# Nanobody design against the head-tail connector protein of Bacillus mycoides

Target, the head-tail connector protein: MKDMLLQDVKSRLRITWDDEDAQLIKTIERGKAYLQNLCGTSFSFEQEDQVKQLLIERCRYEYNNALEDFEKNFRGELQRFIIDAALKERSKNETIQRNIS

Starting nanobody, numbered sequentially: EVQLVESGGGLVQPGGSLRLSCAASGRTSSIRTSAWFRQAPGQEREFVAGILRNGILVLYADSVRGRFTNSRDNSKNTLYLQMNSLRAEDTAVYYCAASESSSLAGTLRPEGFDYWGQGTLVTVSS

A model of the two together, with the target as the first chain:
Amino acid sequence: MKDMLLQDVKSRLRITWDDEDAQLIKTIERGKAYLQNLCGTSFSFEQEDQVKQLLIERCRYEYNNALEDFEKNFRGELQRFIIDAALKERSKNETIQRNIS
Amino acid sequence: EVQLVESGGGLVQPGGSLRLSCAASGRTSSIRTSAWFRQAPGQEREFVAGILRNGILVLYADSVRGRFTNSRDNSKNTLYLQMNSLRAEDTAVYYCAASESSSLAGTLRPEGFDYWGQGTLVTVSS
């Protein structure tokens, strides 16, 4: 069974070996939790979009022992991502409320 | 329980500066996110700025971006709002809010907060 997200992360890091797959899977899980907690919502991480790219970059930073720099270096992108996610959730809620009432 | 007390409001001329403080007391270790809101007469509370406990990620309303700086001093359990280049439309009662939630997106709405201060009045008038 091939995990496409694991393969995308390995490709970004230029990793061709499998010995670190368990470690990388945990890094991916921590990155998903981080991004979802910031936004207060869940993502699939299956689409080629902003949240997937932020996850991959966070995994790269963690793998290279540089995680403390991730938020500083991606501050603008993270702030935009959080706002866009919140606006998208508001739009969905307004549509649902309109359809009920 | 967490108590929040704002201070630093007052009368200032357009183009001036003011620094608001929000002192937190009680079970402050449970606070994960904080924010400033403001309310002009007859208006709903409007988001101004939100911040995570570590102080690195900060969200700003477009109307204040570049003029206001939201920060915190965890050793004093105090949240700050430095307001520069003030305009008449910044006139409002400013409220400090805090939540145990770690969702920075949640700081955009008043419903995301469990604790509120009493407010401090800022008047920008020539």
């Amino acid at each position: 069974m091939k995990d496409m997200l694991l393969q995308d992360v390995k490709s970004r890091l230029r990793i061709t070996w499998d010995d670190e797959d368990a470690q990388l899977i945990k890094t991916i899980e921590r990155g998903k939790a981080y991004l979802q907690n910031l936004c207060g919502t869940s993502f699939s991480f299956e689409q080629e979009d902003q949240v997937k790219q932020l996850l991959i970059e966070r995994c790269r930073y963690e793998y290279n022992n540089a995680l403390e720099d991730f938020e500083k270096n991606f501050r603008g992108e993270l702030q935009r991502f959080i706002i866009d996610a919140a606006l998208k959730e508001r739009s969905k809620n307004e549509t649902i409320q309109r359809n009920i009432s | 329980e967490v108590q929040l007390v704002e201070s630093g409001g007052g009368l200032v001329q357009p183009g001036g500066s003011l620094r608001l403080s929000c002192a937190a007391s009680g079970r402050t270790s449970s606070i994960r996110t904080s924010a400033w809101f403001r309310q002009a007469p007859g208006q709903e509370r409007e988001f101004v700025a939100g911040i995570l406990r570590n102080g690195i990620l900060v969200l700003y309303a477009d109307s204040v971006r570049g003029r206001f700086t939201n920060s915190r001093d965890n050793s004093k359990n105090t949240l700050y709002l430095q307001m520069n280049s003030l305009r008449a439309e910044d006139t409002a009662v400013y409220y400090c809010a805090a939540s145990e939630s770690s969702s920075l997106a949640g700081t955009l709405r008043p419903e995301g907060f469990d604790y509120w201060g009493q407010g401090t009045l800022v008047t920008v008038s020539s």

All structures and binding outcomes here were computed, and none was tested experimentally.

## Design 1: Leu104Ile + Leu108Tyr

Leu104Ile + Leu108Tyr was predicted to bind far more weakly than the starting baseline. In the binder's CDR3, Leu104 had made a backbone hydrogen bond with target Leu38 and rested against target Ile82, while Leu108 only grazed target Ala86. No reliable complex emerged, leaving the cause unclear.

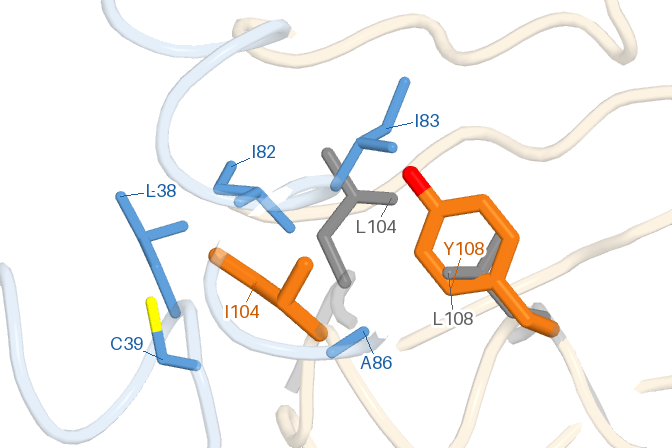
Leu104Ile + Leu108Tyr, overlaid on the earlier pose near target Leu38, Ile82 and Ala86, with old side chains gray, new ones orange and target residues blue. Each close-up shows one of several predicted models, with close polar atoms joined by dashes; only those that persist from model to model count as bonds in the text.

## Design 2: Leu57His + Leu104Ile

Leu57His + Leu104Ile, compared with the baseline, was predicted to reduce affinity sharply. The binder's CDR2 residue Leu57 had nestled among target Leu38, Glu71, Arg75 and Leu78. Polar histidine may suit those leucines poorly, but the model could not place this binder confidently, and Leu104Ile could also have been responsible.

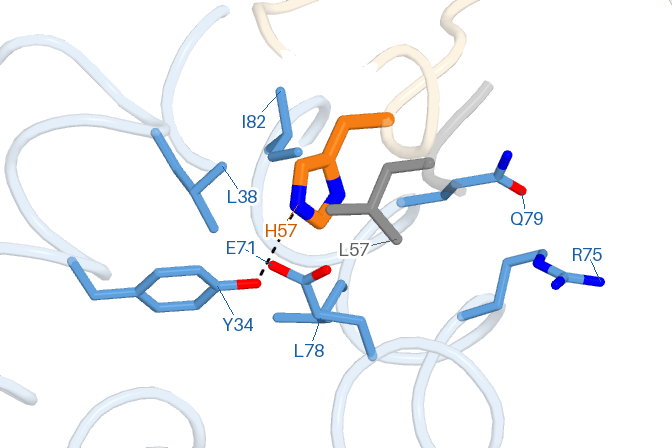
Leu57His beside target Leu38, Glu71, Arg75 and Leu78.

## Design 3: Leu52Asn + Ser103Asn

Leu52Asn + Ser103Asn appeared beneficial to predicted binding and became the baseline. In CDR2, Leu52 had leaned on target Leu38, whereas Asn52 brushed target Glu71. In CDR3, Ser103 had hydrogen-bonded to the target's Leu38 backbone, whereas Asn103 lay against target Gly40. Binder Ala105 also gained contact with target Ala86, and binder Leu57 lost target Leu38. Asparagine may suit these polar surroundings, though neither change was tested alone.

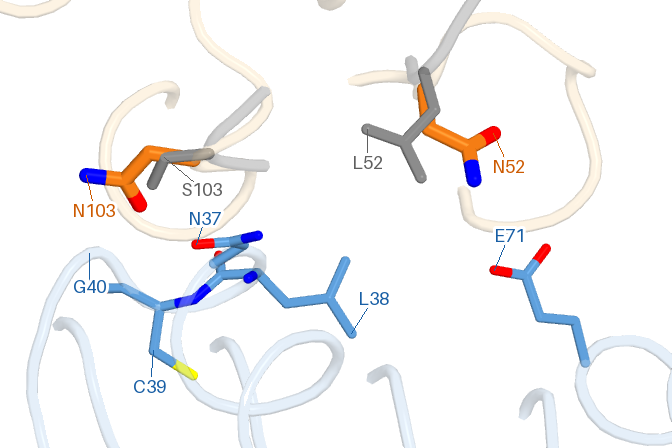
Leu52Asn + Ser103Asn near target Leu38, Gly40 and Glu71.

## Design 4: Ile56Val + Leu104Phe

Ile56Val + Leu104Phe came out weaker than the baseline in the prediction. In CDR2, Val56 touched target Glu71, Lys72 and Arg75 but lacked Ile56's backbone hydrogen bond to Arg75. Phe104 kept leucine's contacts with target Leu38 and Ile82. The missing bond or the bulkier ring may have mattered.

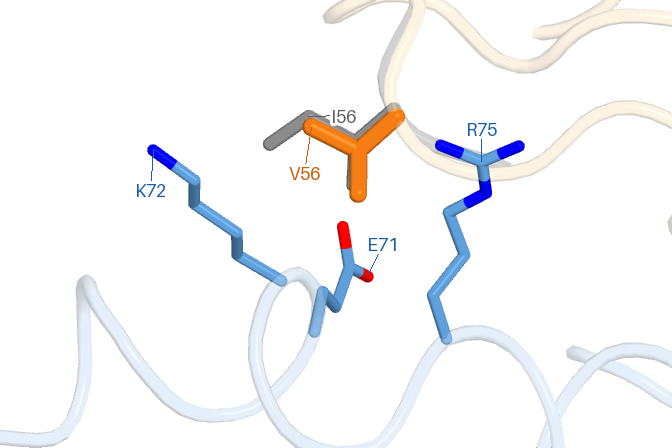
Ile56Val beside target Glu71, Lys72 and Arg75.

## Design 5: Asn54Gly + Leu57Pro

Asn54Gly + Leu57Pro was expected to lower affinity greatly relative to the baseline, and gave no dependable pose. Glycine removed the CDR2 side chain that had hydrogen-bonded to target Glu71. Proline, which constrains the backbone, replaced the leucine lying against target Glu71, Arg75 and Leu78. Either could have undermined the loop's fit.

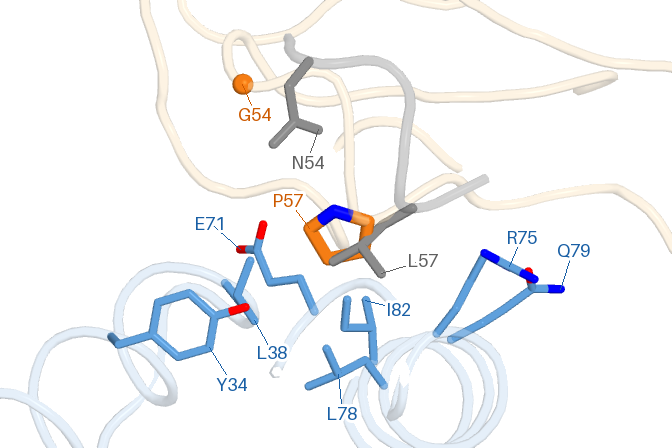
Asn54Gly + Leu57Pro near target Glu71, Arg75 and Leu78.

## Design 6: Leu59Tyr + Ala105Ser

Leu59Tyr + Ala105Ser appeared highly detrimental to modeled binding. In CDR2, Tyr59 kept leucine's contacts with target Ile82 and Ile83 but lost target Gln79. Ser105 retained alanine's contacts, reached target Ala85 and hydrogen-bonded to the target's Ile82 backbone. Other CDR3 residues gained packing, while binder Ile56 lost its bond to target Arg75. The CDR3 gains apparently did not offset the CDR2 losses.

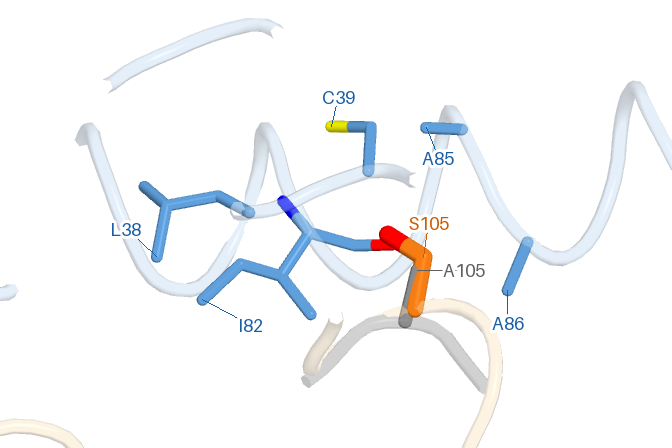
Ala105Ser among target Leu38, Cys39, Ile82, Ala85 and Ala86.

## Design 7: Val58Pro + Ser102Gly

Against the baseline, Val58Pro + Ser102Gly was computed to bind far more weakly. CDR2 position 58 kept its backbone hydrogen bond to target Gln79, and CDR3 position 102 still skimmed target Asn37 and Leu38. These contacts did not explain the drop; altered loop flexibility was one possibility.

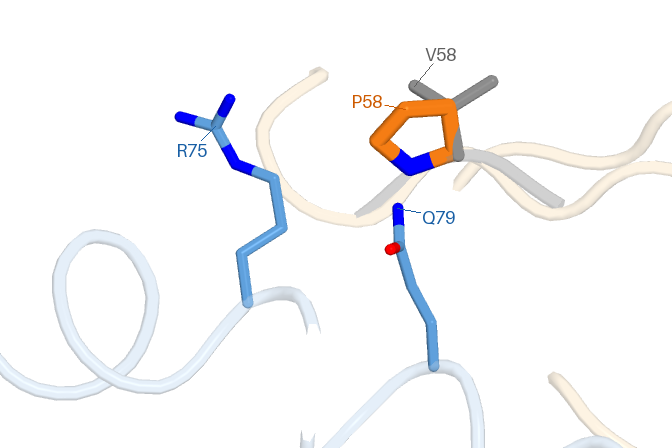
Val58Pro beside target Arg75 and Gln79.

## Design 8: Leu59Arg + Leu104Met

Leu59Arg + Leu104Met was predicted to reduce affinity steeply from the baseline, with no trustworthy placement on the target. Both binder leucines had touched target Ile82, and Leu59 also met target Gln79 and Ile83. Charged arginine probably suited this largely nonpolar patch poorly, although flexible methionine may have contributed.

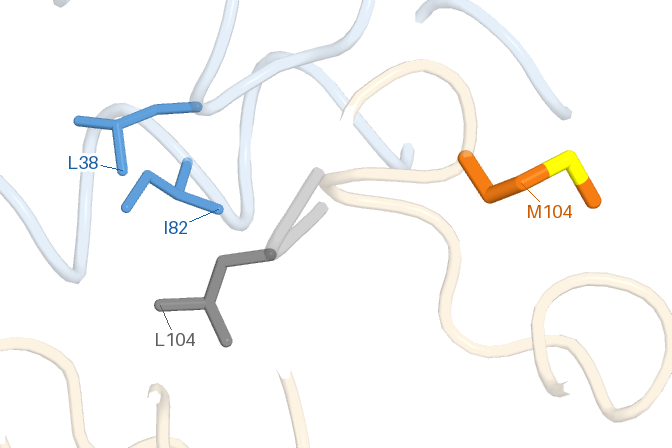
Leu104Met, overlaid on the earlier pose beside target Leu38 and Ile82.

## Design 9: Ser102Asp + Phe113Leu

Ser102Asp + Phe113Leu appeared favorable for predicted binding and was carried forward. Like serine, Asp102 only skimmed target Asn37 and Leu38, and neither residue at CDR3 position 113 touched the target consistently. Binder Ala105 even lost contact with target Ala86. The gain had no evident source in these contacts and may have reflected the loop's shape.

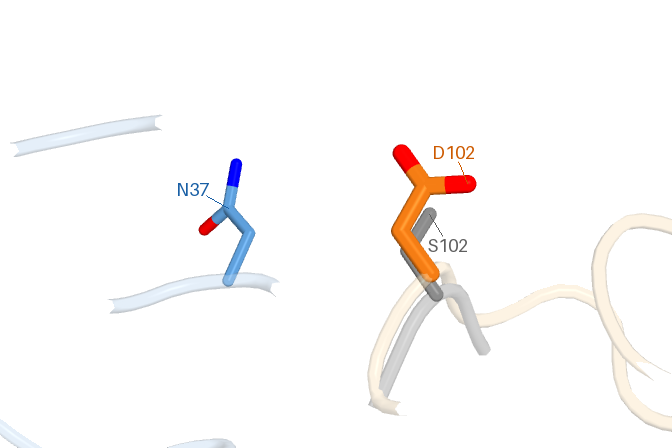
Ser102Asp beside target Asn37.

## Design 10: Asn103Trp + Leu104Phe

Asn103Trp + Leu104Phe gave weaker predicted binding than the baseline. In this baseline, binder Asn103 hydrogen-bonded to the backbones of target Asn37 and Gly40. Trp103 traded both bonds for one to the target's Cys39 backbone and lay against Cys39 and Gly40. Phe104 added packing against target Leu38. The extra aromatic surface seemingly could not replace the polar contacts.

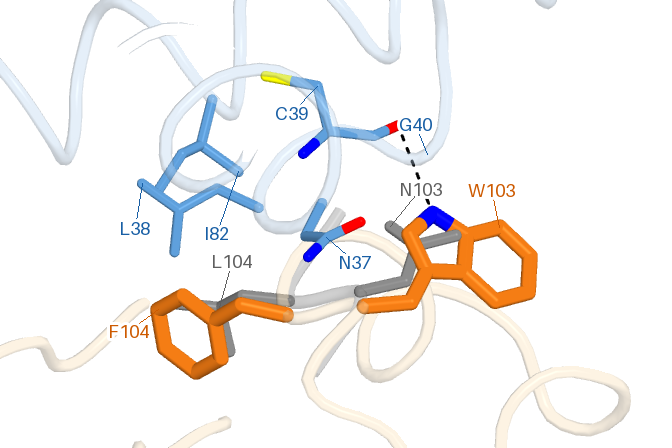
Asn103Trp + Leu104Phe along target Asn37 to Gly40 and Ile82.

## Design 11: Leu57Phe + Val58Ile

Leu57Phe + Val58Ile was expected to cut affinity far below the baseline's, and no convincing complex formed. Binder Leu57 had again been touching target Leu38, Glu71, Arg75 and Leu78, while Val58 bonded to target Gln79 through its backbone. Both replacements were hydrophobic but larger, suggesting that shape mattered as well as polarity.

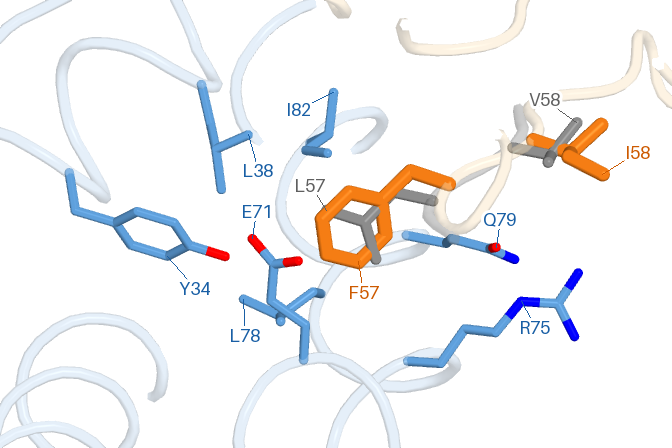
Leu57Phe + Val58Ile near target Leu38, Arg75, Leu78 and Gln79.

## Design 12: Asn54Arg + Ala105Arg

Asn54Arg + Ala105Arg appeared very harmful to computed binding. The binder adopted a different pose, in which Arg54 had no stable contact to replace asparagine's bond to target Glu71. Ala105 had sat against target Leu38 and Cys39; Arg105 instead formed a salt bridge with target Glu20 and hydrogen bonds to target Tyr63 and Asn64. The original site may have lacked room for these long, charged side chains.

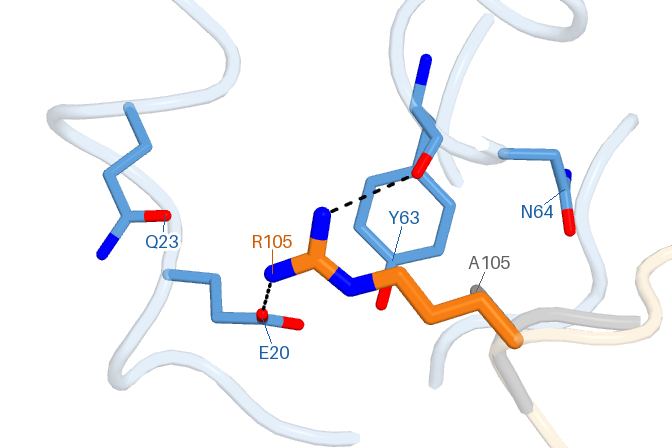
Ala105Arg near target Glu20, Tyr63 and Asn64, with the earlier binder overlaid on the new pose.

## Design 13: Asn54Ser + Thr107Val

Asn54Ser + Thr107Val was predicted to bind more strongly than the baseline and replaced it. Ser54 preserved the hydrogen bond to target Glu71, consistent with a small donor suiting that carboxylate. CDR3 position 107 made no persistent target contact before or after. The contacts alone did not account for the improvement.

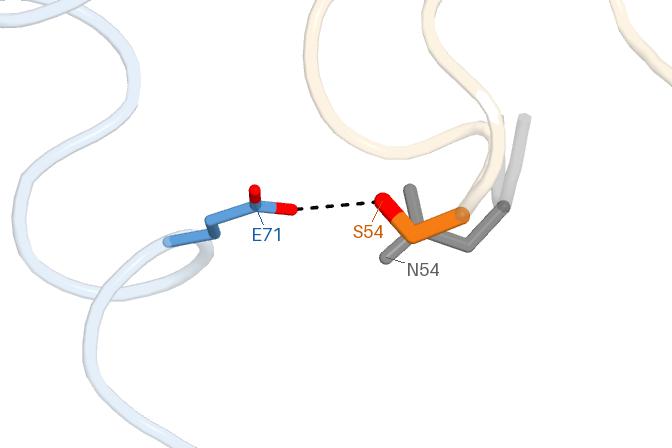
Asn54Ser beside target Glu71.

## Design 14: Leu59Tyr + Leu104Phe

Leu59Tyr + Leu104Phe, compared with the baseline, was predicted to reduce affinity greatly. Tyr59 held on to target Ile83 but again lost target Gln79, while Phe104 kept leucine's contacts with target Leu38 and Ile82. The repeated loss suggested that leucine fitted position 59 better, though phenylalanine might have shared the cost.

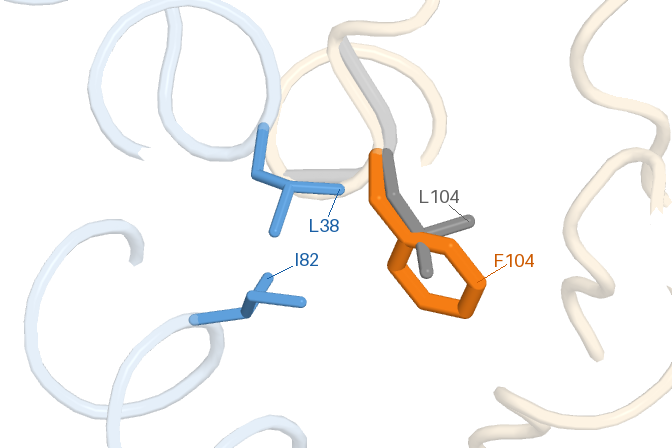
Leu104Phe beside target Leu38 and Ile82.

## Design 15: Asn52Leu + Asp102Gly

Asn52Leu + Asp102Gly appeared strongly detrimental to predicted binding. Binder Asn52 by now hydrogen-bonded to target Glu71, and restoring leucine exchanged that bond for contact with target Leu38. Gly102, like aspartate, only grazed target Asn37 and Leu38. The lost bond was a plausible cause, as was a looser CDR3, since Design 7 also carried Gly102.

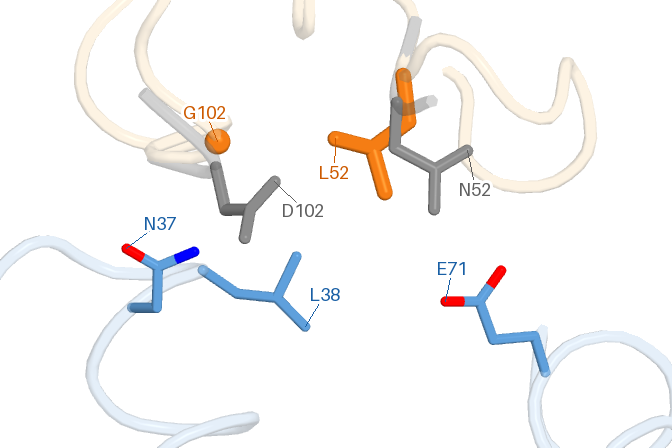
Asn52Leu + Asp102Gly near target Asn37, Leu38 and Glu71.

## Design 16: Ile56Trp + Leu57Gln

Ile56Trp + Leu57Gln was far weaker than the baseline in modeled binding and yielded no credible pose. Binder Ile56 had rested on target Glu71, Lys72 and Arg75, beside Leu57's contacts with target Leu38 and Leu78. Tryptophan's bulk or glutamine's polarity may have disrupted this close packing.

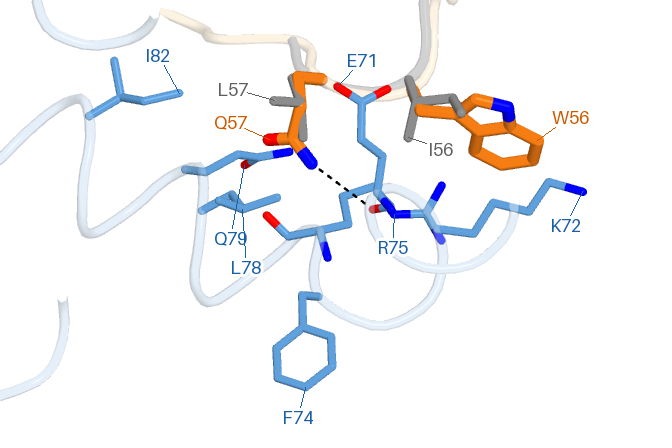
Ile56Trp + Leu57Gln near target Glu71, Lys72, Arg75 and Leu78.

## The resulting nanobody

Design 13 was the best overall, carrying Leu52Asn + Asn54Ser + Ser102Asp + Ser103Asn + Thr107Val + Phe113Leu. It was predicted to bind far better than the starting nanobody, with a confidently modeled interface.

Final sequence: EVQLVESGGGLVQPGGSLRLSCAASGRTSSIRTSAWFRQAPGQEREFVAGINRSGILVLYADSVRGRFTNSRDNSKNTLYLQMNSLRAEDTAVYYCAASESDNLAGVLRPEGLDYWGQGTLVTVSS

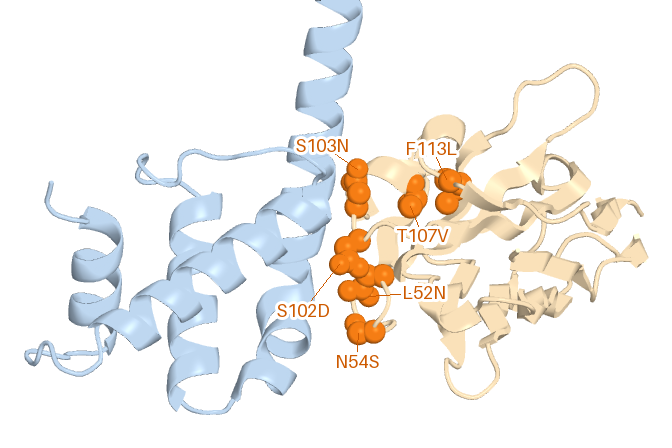
The final complex, with the target pale blue, the binder pale orange and side chains differing from the start as orange spheres.

## What this target wants from a binder

Because changes came in pairs, each preference remained an inference. In CDR2, the predictions favored small hydrogen-bond donors, Asn52 and Ser54, facing target Glu71. They favored aliphatic side chains along the target's helical surface: Ile56 against Glu71, Lys72 and Arg75; Leu57 against Leu38, Glu71, Arg75 and Leu78; and Leu59 against Gln79 and Ile83. Binder Val58 added a backbone bond to target Gln79.

In CDR3, the predictions favored Asn103 bonding to the backbones of target Asn37 and Gly40. Binder Leu104 and Ala105 both made backbone bonds with target Leu38, with the leucine covering target Ile82 and the small alanine meeting target Cys39. Asp102, Val107 and Leu113 accompanied gains despite little or no target contact.

The predictions argued most consistently against replacing binder Leu57, since every such design lost a reliable pose, or Leu104, since every such design fared worse. They also disfavored designs that put aromatic rings or arginine at the interface, proline at binder positions 57 or 58, or glycine at 54 or 102.